# Designing a minibinder for a DUF2299 domain-containing protein

The target is a DUF2299 domain-containing protein from the TACK group.

Target sequence: MNASRMRDNVERWLIHEGLKFEDIKNPENTFQILVKHAGPAGVPVEIFEPKAQQGVLVIGSKVNMKNNQIARYLGFSEDEKAKFEKKVADYCYTIQAINKNTTEDGKRKIGVYVVLDKEGNINQQELFDAMDRVSEMHEKTARFLMKTF

Starting binder: SREERREAFLREAARFLYILLFMIRFQGLDPEAIKAAAARVFQEIREAAERTGFAEAVGKRFDSRYFERRLRSLKSREEQIRLLREAADSLS

This is the structural model for those sequences.
């Protein structure tokens, strides 16, 4: 399955499930899709195929740190920030999530991701199982942040 | 069958390495971080192989201690990525 077929399949499966989504332009990926309200909690889920490793489908969600959490984080020393980032990465490891944190428009986001890496074996059920898993990881991570701050 | 379970385990071990390859690029790991992440993955594969009884089968295709030593001697991200892909392919 090439990049355009993978995207078309994901689009077809999202439409079949009645989910709204939008394309996001990202030059690092052959495609990137955002589902703004996935699962019972309505969390945002992104779905993409990296150009550098085609045949891999990545599903993830970014947890927005709350304003009071960001304010406390910004008051940390560099050592305290490093310890926080390590604590988050360690937590993500225990829930089997790939962790990547970003700052977007002044907001700190804690990203949790899973990878589907079996081209030809990725089907609708596997995609939605991964989206459910990511939604659960998003909620667990949000709770972890509440407890940490 | 035992043969089917062995082949399924080898594919799962290869999957751990393919996921590591994704992480290296996605997280922008430098060569020192790659060594650390790979050591952890190699340990997880070894532990899983012991639990399943497939340590000998894994060792025939993938000498994790040898690959770990080779990886530690490399300073180039691209050489490290190539080595890890070679390892994953040998298991699949």

All structures and binding effects described here are computed, not measured.

## The middle of binder helix 1

Q: What does M23S do in the binder's first helix?

A: The edit is predicted to be tolerated. Methionine rests against target I98, which the shorter serine only grazes. Binder Q27 now meets I98 and binder I19 meets target V115, perhaps compensating. The starting design remains the current lead.

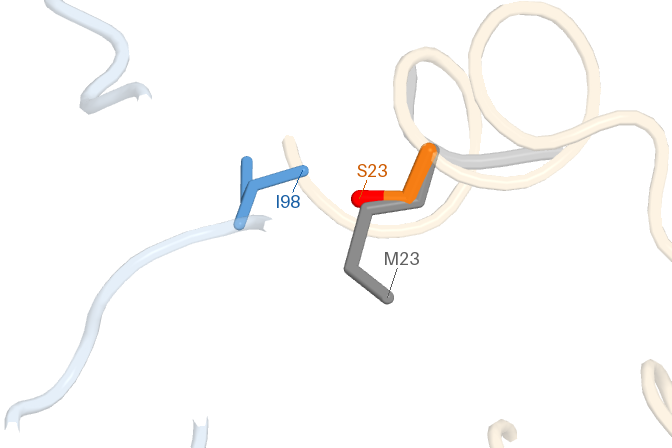
Binder edit M23S beside target I98, with the old side chain gray, the new one orange and target residues blue. Only one of the repeated predictions is pictured each time, with dashes for its possible hydrogen bonds; only those that persist from model to model count as bonds in the text.

Q: How does L21I, in the same helix, fare?

A: This design is expected to be a stronger binder and becomes the current lead. Leucine only brushes Q53 in a target loop, whereas isoleucine settles against it, and binder I19 gains contact with target V115. Branching closer to the backbone may suit this spot.

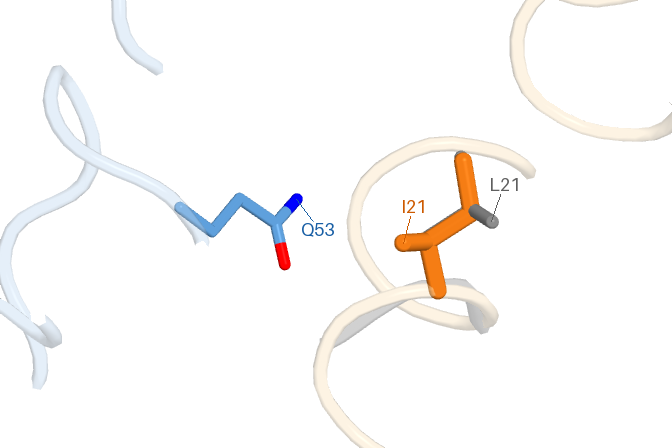
Binder edit L21I with target Q53.

Q: What happens when I19A is added?

A: The modelled interaction gets stronger, and the edit joins L21I in the current lead. Alanine still touches target V115, as isoleucine did. Binder R15 gains contact with target L116 and a salt bridge to E126, although binder F26 loses target I98. A smaller side chain may let the helix seat more comfortably.

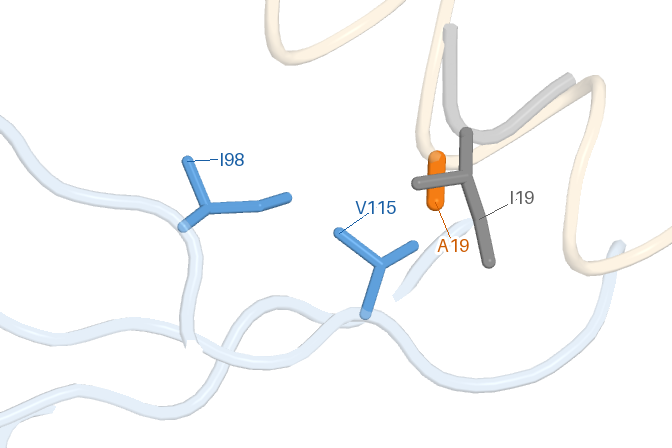
Binder edit I19A with target I98 and V115.

## Helix 2 and nearby polar contacts

Q: What comes of R40Y in helix 2?

A: It comes out behind in the prediction. Arginine lies against Y93 in a target helix. Tyrosine keeps that contact and adds a hydrogen bond, but binder E44 loses its own bond to Y93, possibly an unfavorable exchange.

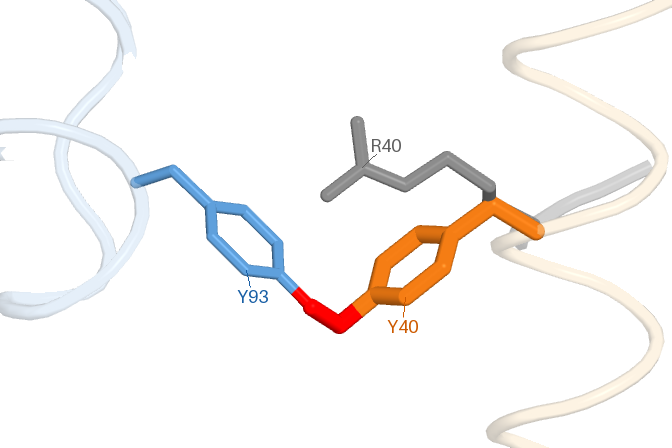
Binder edit R40Y with target Y93.

Q: Does Q27N, in helix 1, make a difference?

A: The modelled interaction is about as strong as before, so the current lead stands. Both amides hydrogen-bond to the backbone of target N99, suggesting that either length serves. A new salt bridge between binder R11 and target E126 brings no evident gain.

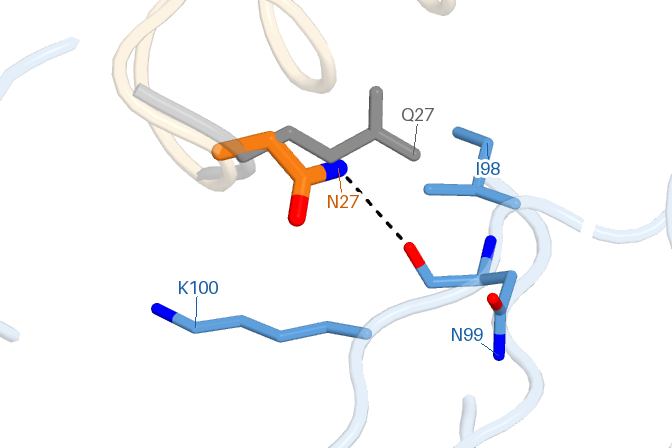
Binder edit Q27N with target I98, N99 and K100.

Q: What is the effect of E44H in helix 2?

A: It is predicted to be tolerated, and the current lead is unchanged. Glutamate hydrogen-bonds to target Y93, while histidine finds no lasting partner. In this design, that bond appears dispensable.

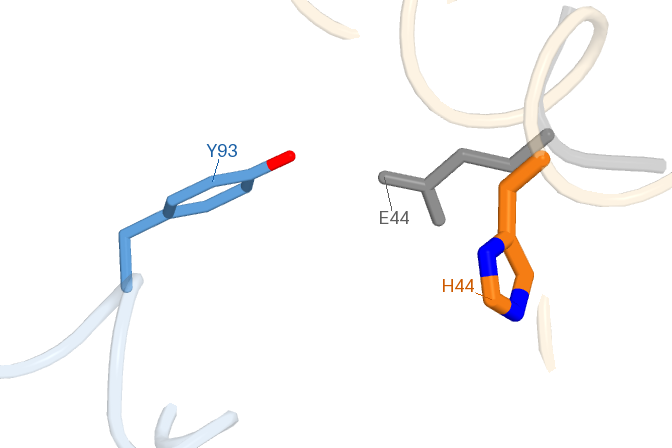
Binder edit E44H with target Y93.

## Around the target's acidic patch and the A52 loop

Q: How does R15Y, earlier in helix 1, affect the design?

A: It is predicted to diminish binding. Arginine touches target L116 and D117 and forms salt bridges with D117 and E126. Tyrosine keeps only a contact with D117, and binder Y18 loses target K118. Removing a positive charge beside these acidic residues is the likely cost.

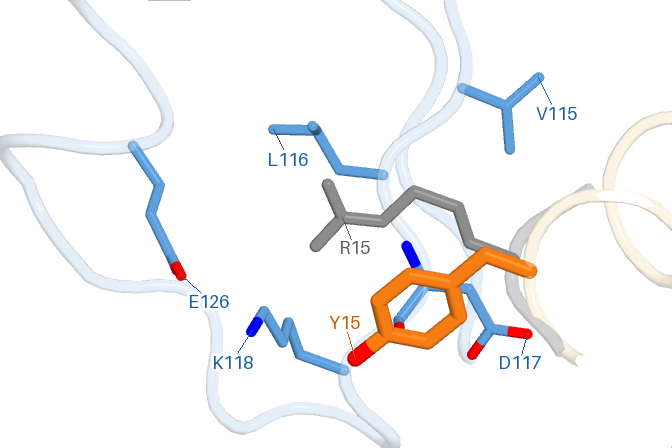
Binder edit R15Y with target L116, D117, K118 and E126.

Q: And Y18K, one helical turn along?

A: The edit is predicted to boost binding and is carried into the current lead. Tyrosine lay against target K118. Lysine instead rests on target D117 and forms salt bridges with D117 and E119, keeping the backbone hydrogen bond to Q53. Binder R15 gives up its salt bridges and L116 contact, but bonds to the backbone of target V115. Position 18 seems well placed to offset the target's negative charge.

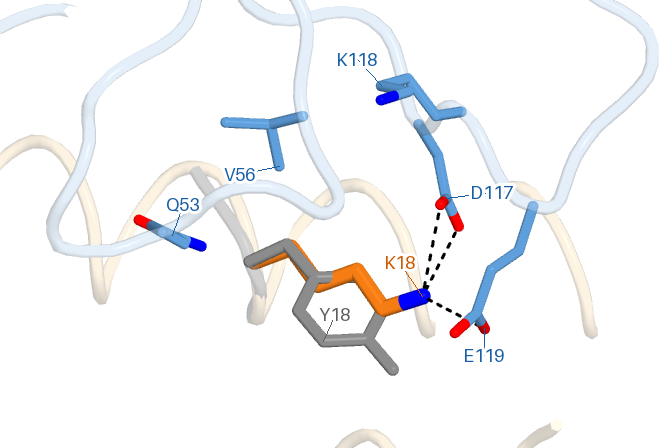
Binder edit Y18K with target Q53, D117, K118 and E119.

Q: What does R85Q do in helix 5?

A: Predicted binding is essentially unchanged, and the edit is not kept. Arginine only skims target A52, and glutamine makes no consistent contact, so there was probably little to lose.

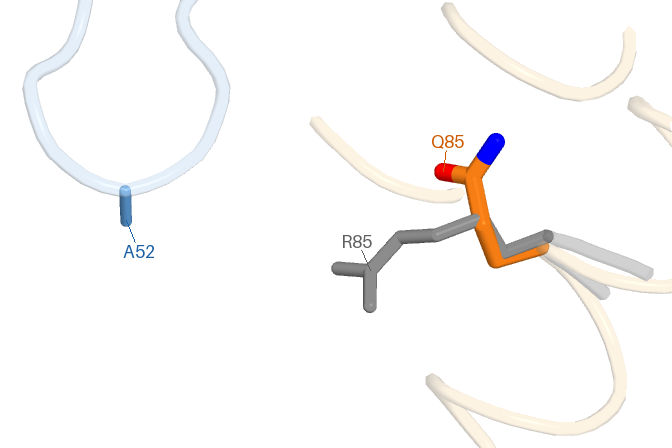
Binder edit R85Q with target A52.

## The hydrophobic center and its edges

Q: How does F26L in helix 1 turn out?

A: The modelled interaction gets weaker. Phenylalanine touches target F48, K100 and Y113. Leucine retains the latter two and the backbone hydrogen bond to K100, but misses F48, and binder R15 loses its bond to target V115. New contacts from binder K18 to target V56 and binder F22 to target Y113 apparently cannot replace the ring's reach.

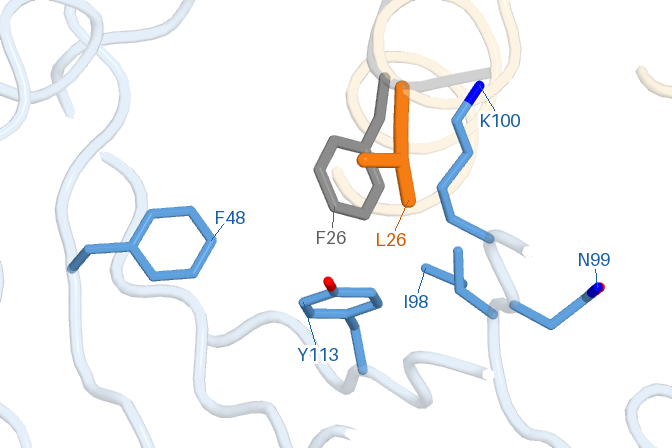
Binder edit F26L with target F48, K100 and Y113.

Q: What about I21F?

A: This design is expected to be a weaker binder. Isoleucine sits against target Q53, which phenylalanine scarcely meets. Binder K18 gains target V56, but hydrogen bonds from binder R15 to target V115 and binder E44 to target Y93 disappear. As with leucine, the side chain's shape seems a poorer match.

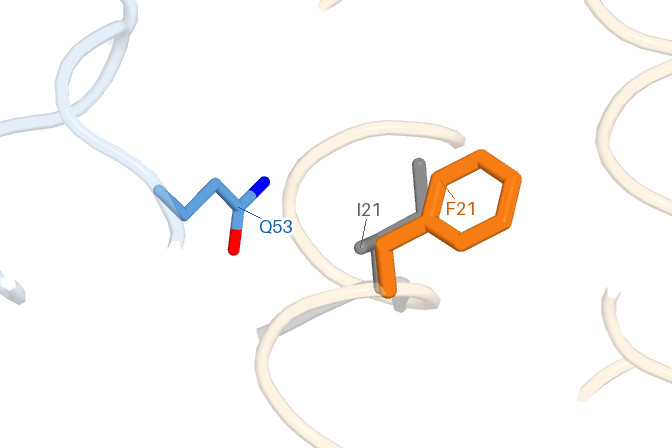
Binder edit I21F with target Q53.

Q: What does E44H do now that the current lead carries K18?

A: This time it is predicted to be severely damaging. Histidine replaces the hydrogen bond to target Y93 with packing against Y93 and T94, and the binder repositions. Binder F16 meets target Y93 and Q96, while binder R15 leaves target V115 and D117 for E126. The contacts do not explain why the two backgrounds differ so much, but an edit's tolerance may not transfer between designs.

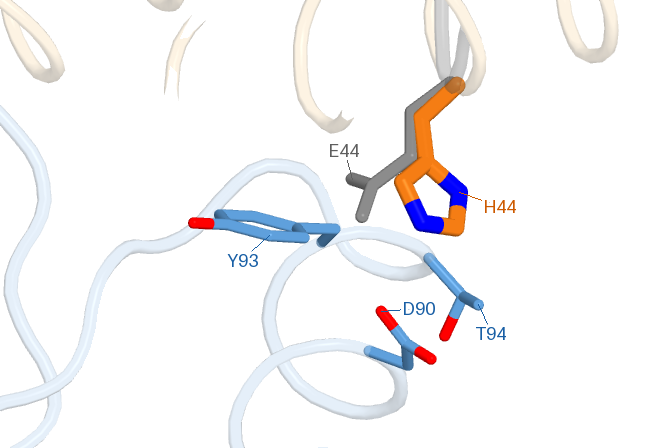
Binder edit E44H with target D90, Y93 and T94, the old binder overlaid on the new pose.

Q: Where does A14R, in helix 1, leave the design?

A: It comes out level in the prediction and is not adopted. Alanine has no regular partner, whereas arginine forms salt bridges with target D117 and E119. Binder S92 also bonds to E119, and binder K18 touches target V56. Because K18 already pairs with both acids, another positive charge may be redundant.

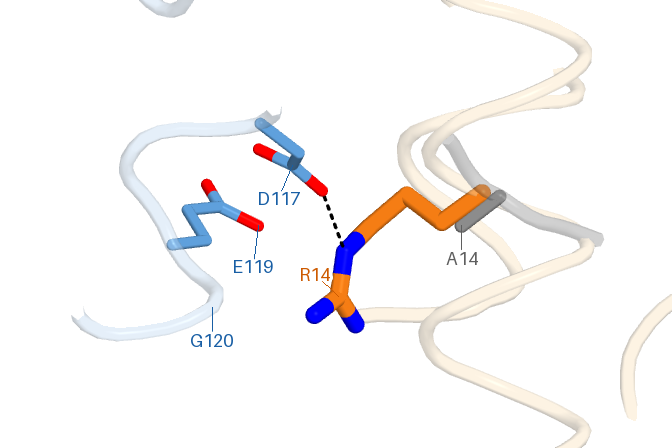
Binder edit A14R with target D117, E119 and G120.

Q: What follows from F22Y in the middle of helix 1?

A: The design is expected to be a much weaker binder. Phenylalanine nestles among target F48, P50, V58, I98 and V115. Tyrosine loses I98, V115 and the backbone hydrogen bond to Q53, though it touches Q53. The binder moves, breaking R15's contacts with target V115 and D117 and K18's bond to Q53, while new contacts include a salt bridge from binder E12 to target R133. The added hydroxyl probably fits poorly in this nonpolar pocket.

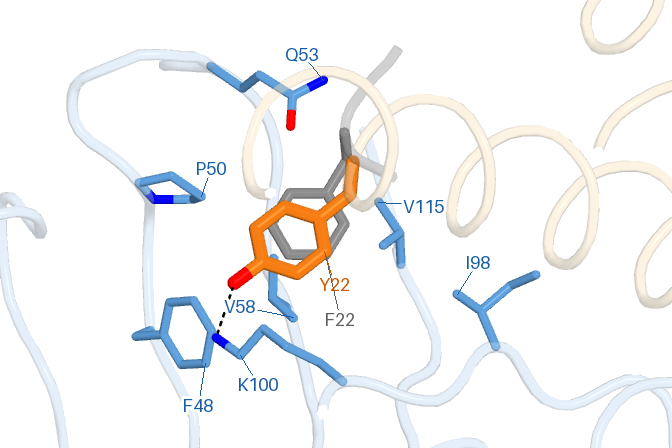
Binder edit F22Y with target F48, P50, Q53, V58, I98 and V115.

## Along the target strand around I98

Q: How does the design respond to A19R in helix 1?

A: It comes out behind in the prediction. Alanine touches target V115, and arginine adds contact with I98 and a hydrogen bond to the backbone of Q96. With isoleucine also trailing alanine, bulk seems unwelcome here, and a charge beside nonpolar residues may add to the cost.

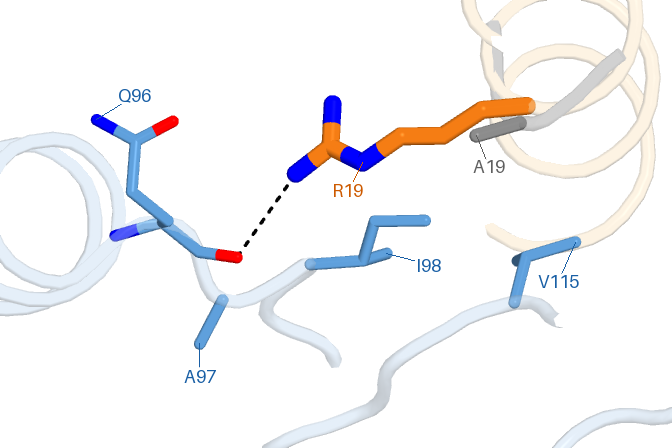
Binder edit A19R with target Q96, I98 and V115.

Q: What does M23H bring?

A: It is predicted to diminish binding. Histidine lies against target I98 just as methionine does, so the contacts offer no explanation. Since serine was tolerated in the starting design, the rigid ring may matter more than polarity alone.

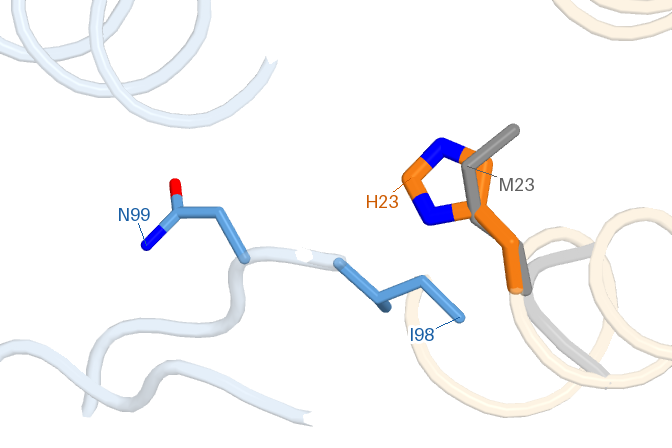
Binder edit M23H with target I98 and N99.

Q: And what of Q27H, one turn further along?

A: The modelled interaction gets weaker. Histidine preserves glutamine's hydrogen bond to the backbone of target N99 and adds contact with K100, but binder M23 loses target I98. The ring may disturb neighboring packing in a way that the amides do not.

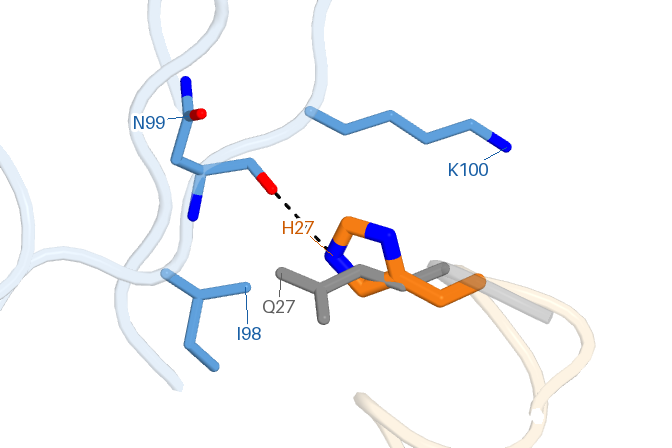
Binder edit Q27H with target I98, N99 and K100.

## The resulting binder and the target's preferences

The best design combines L21I, I19A and Y18K. It comes out far ahead of the starting binder in the prediction, with a confidently modelled interface.

Final binder: SREERREAFLREAARFLKALIFMIRFQGLDPEAIKAAAARVFQEIREAAERTGFAEAVGKRFDSRYFERRLRSLKSREEQIRLLREAADSLS

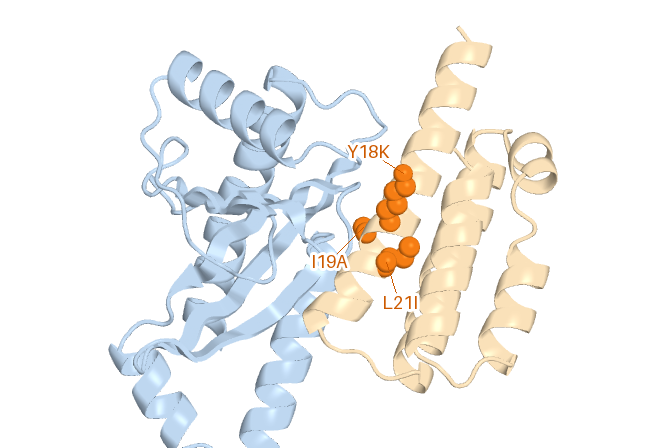
The whole final complex, with the target pale blue, the binder pale orange and side chains that differ from the start as orange spheres.

The predictions favor an interface carried by binder helix 1. Its center needs phenylalanine at 22, in the target's nonpolar pocket, and at 26, reaching target F48. Nearby, they favor a small residue at 19 against target V115 and isoleucine at 21 against target Q53. Methionine suits 23, beside target I98, although serine was tolerated early on.

At the edges, the predictions favor arginine at 15 and lysine at 18 near target D117 and E119, and an amide at 27 for the backbone of target N99. In helix 2, R40 and E44 are best retained near target Y93.

They disfavor a hydroxyl on the ring at 22, leucine at 26, bulk at 19, and the rings tried at 15, 21, 23, 27 and 40, along with histidine at 44 once K18 is present. Extra hydrogen bonds or salt bridges alone do not guarantee stronger predicted binding.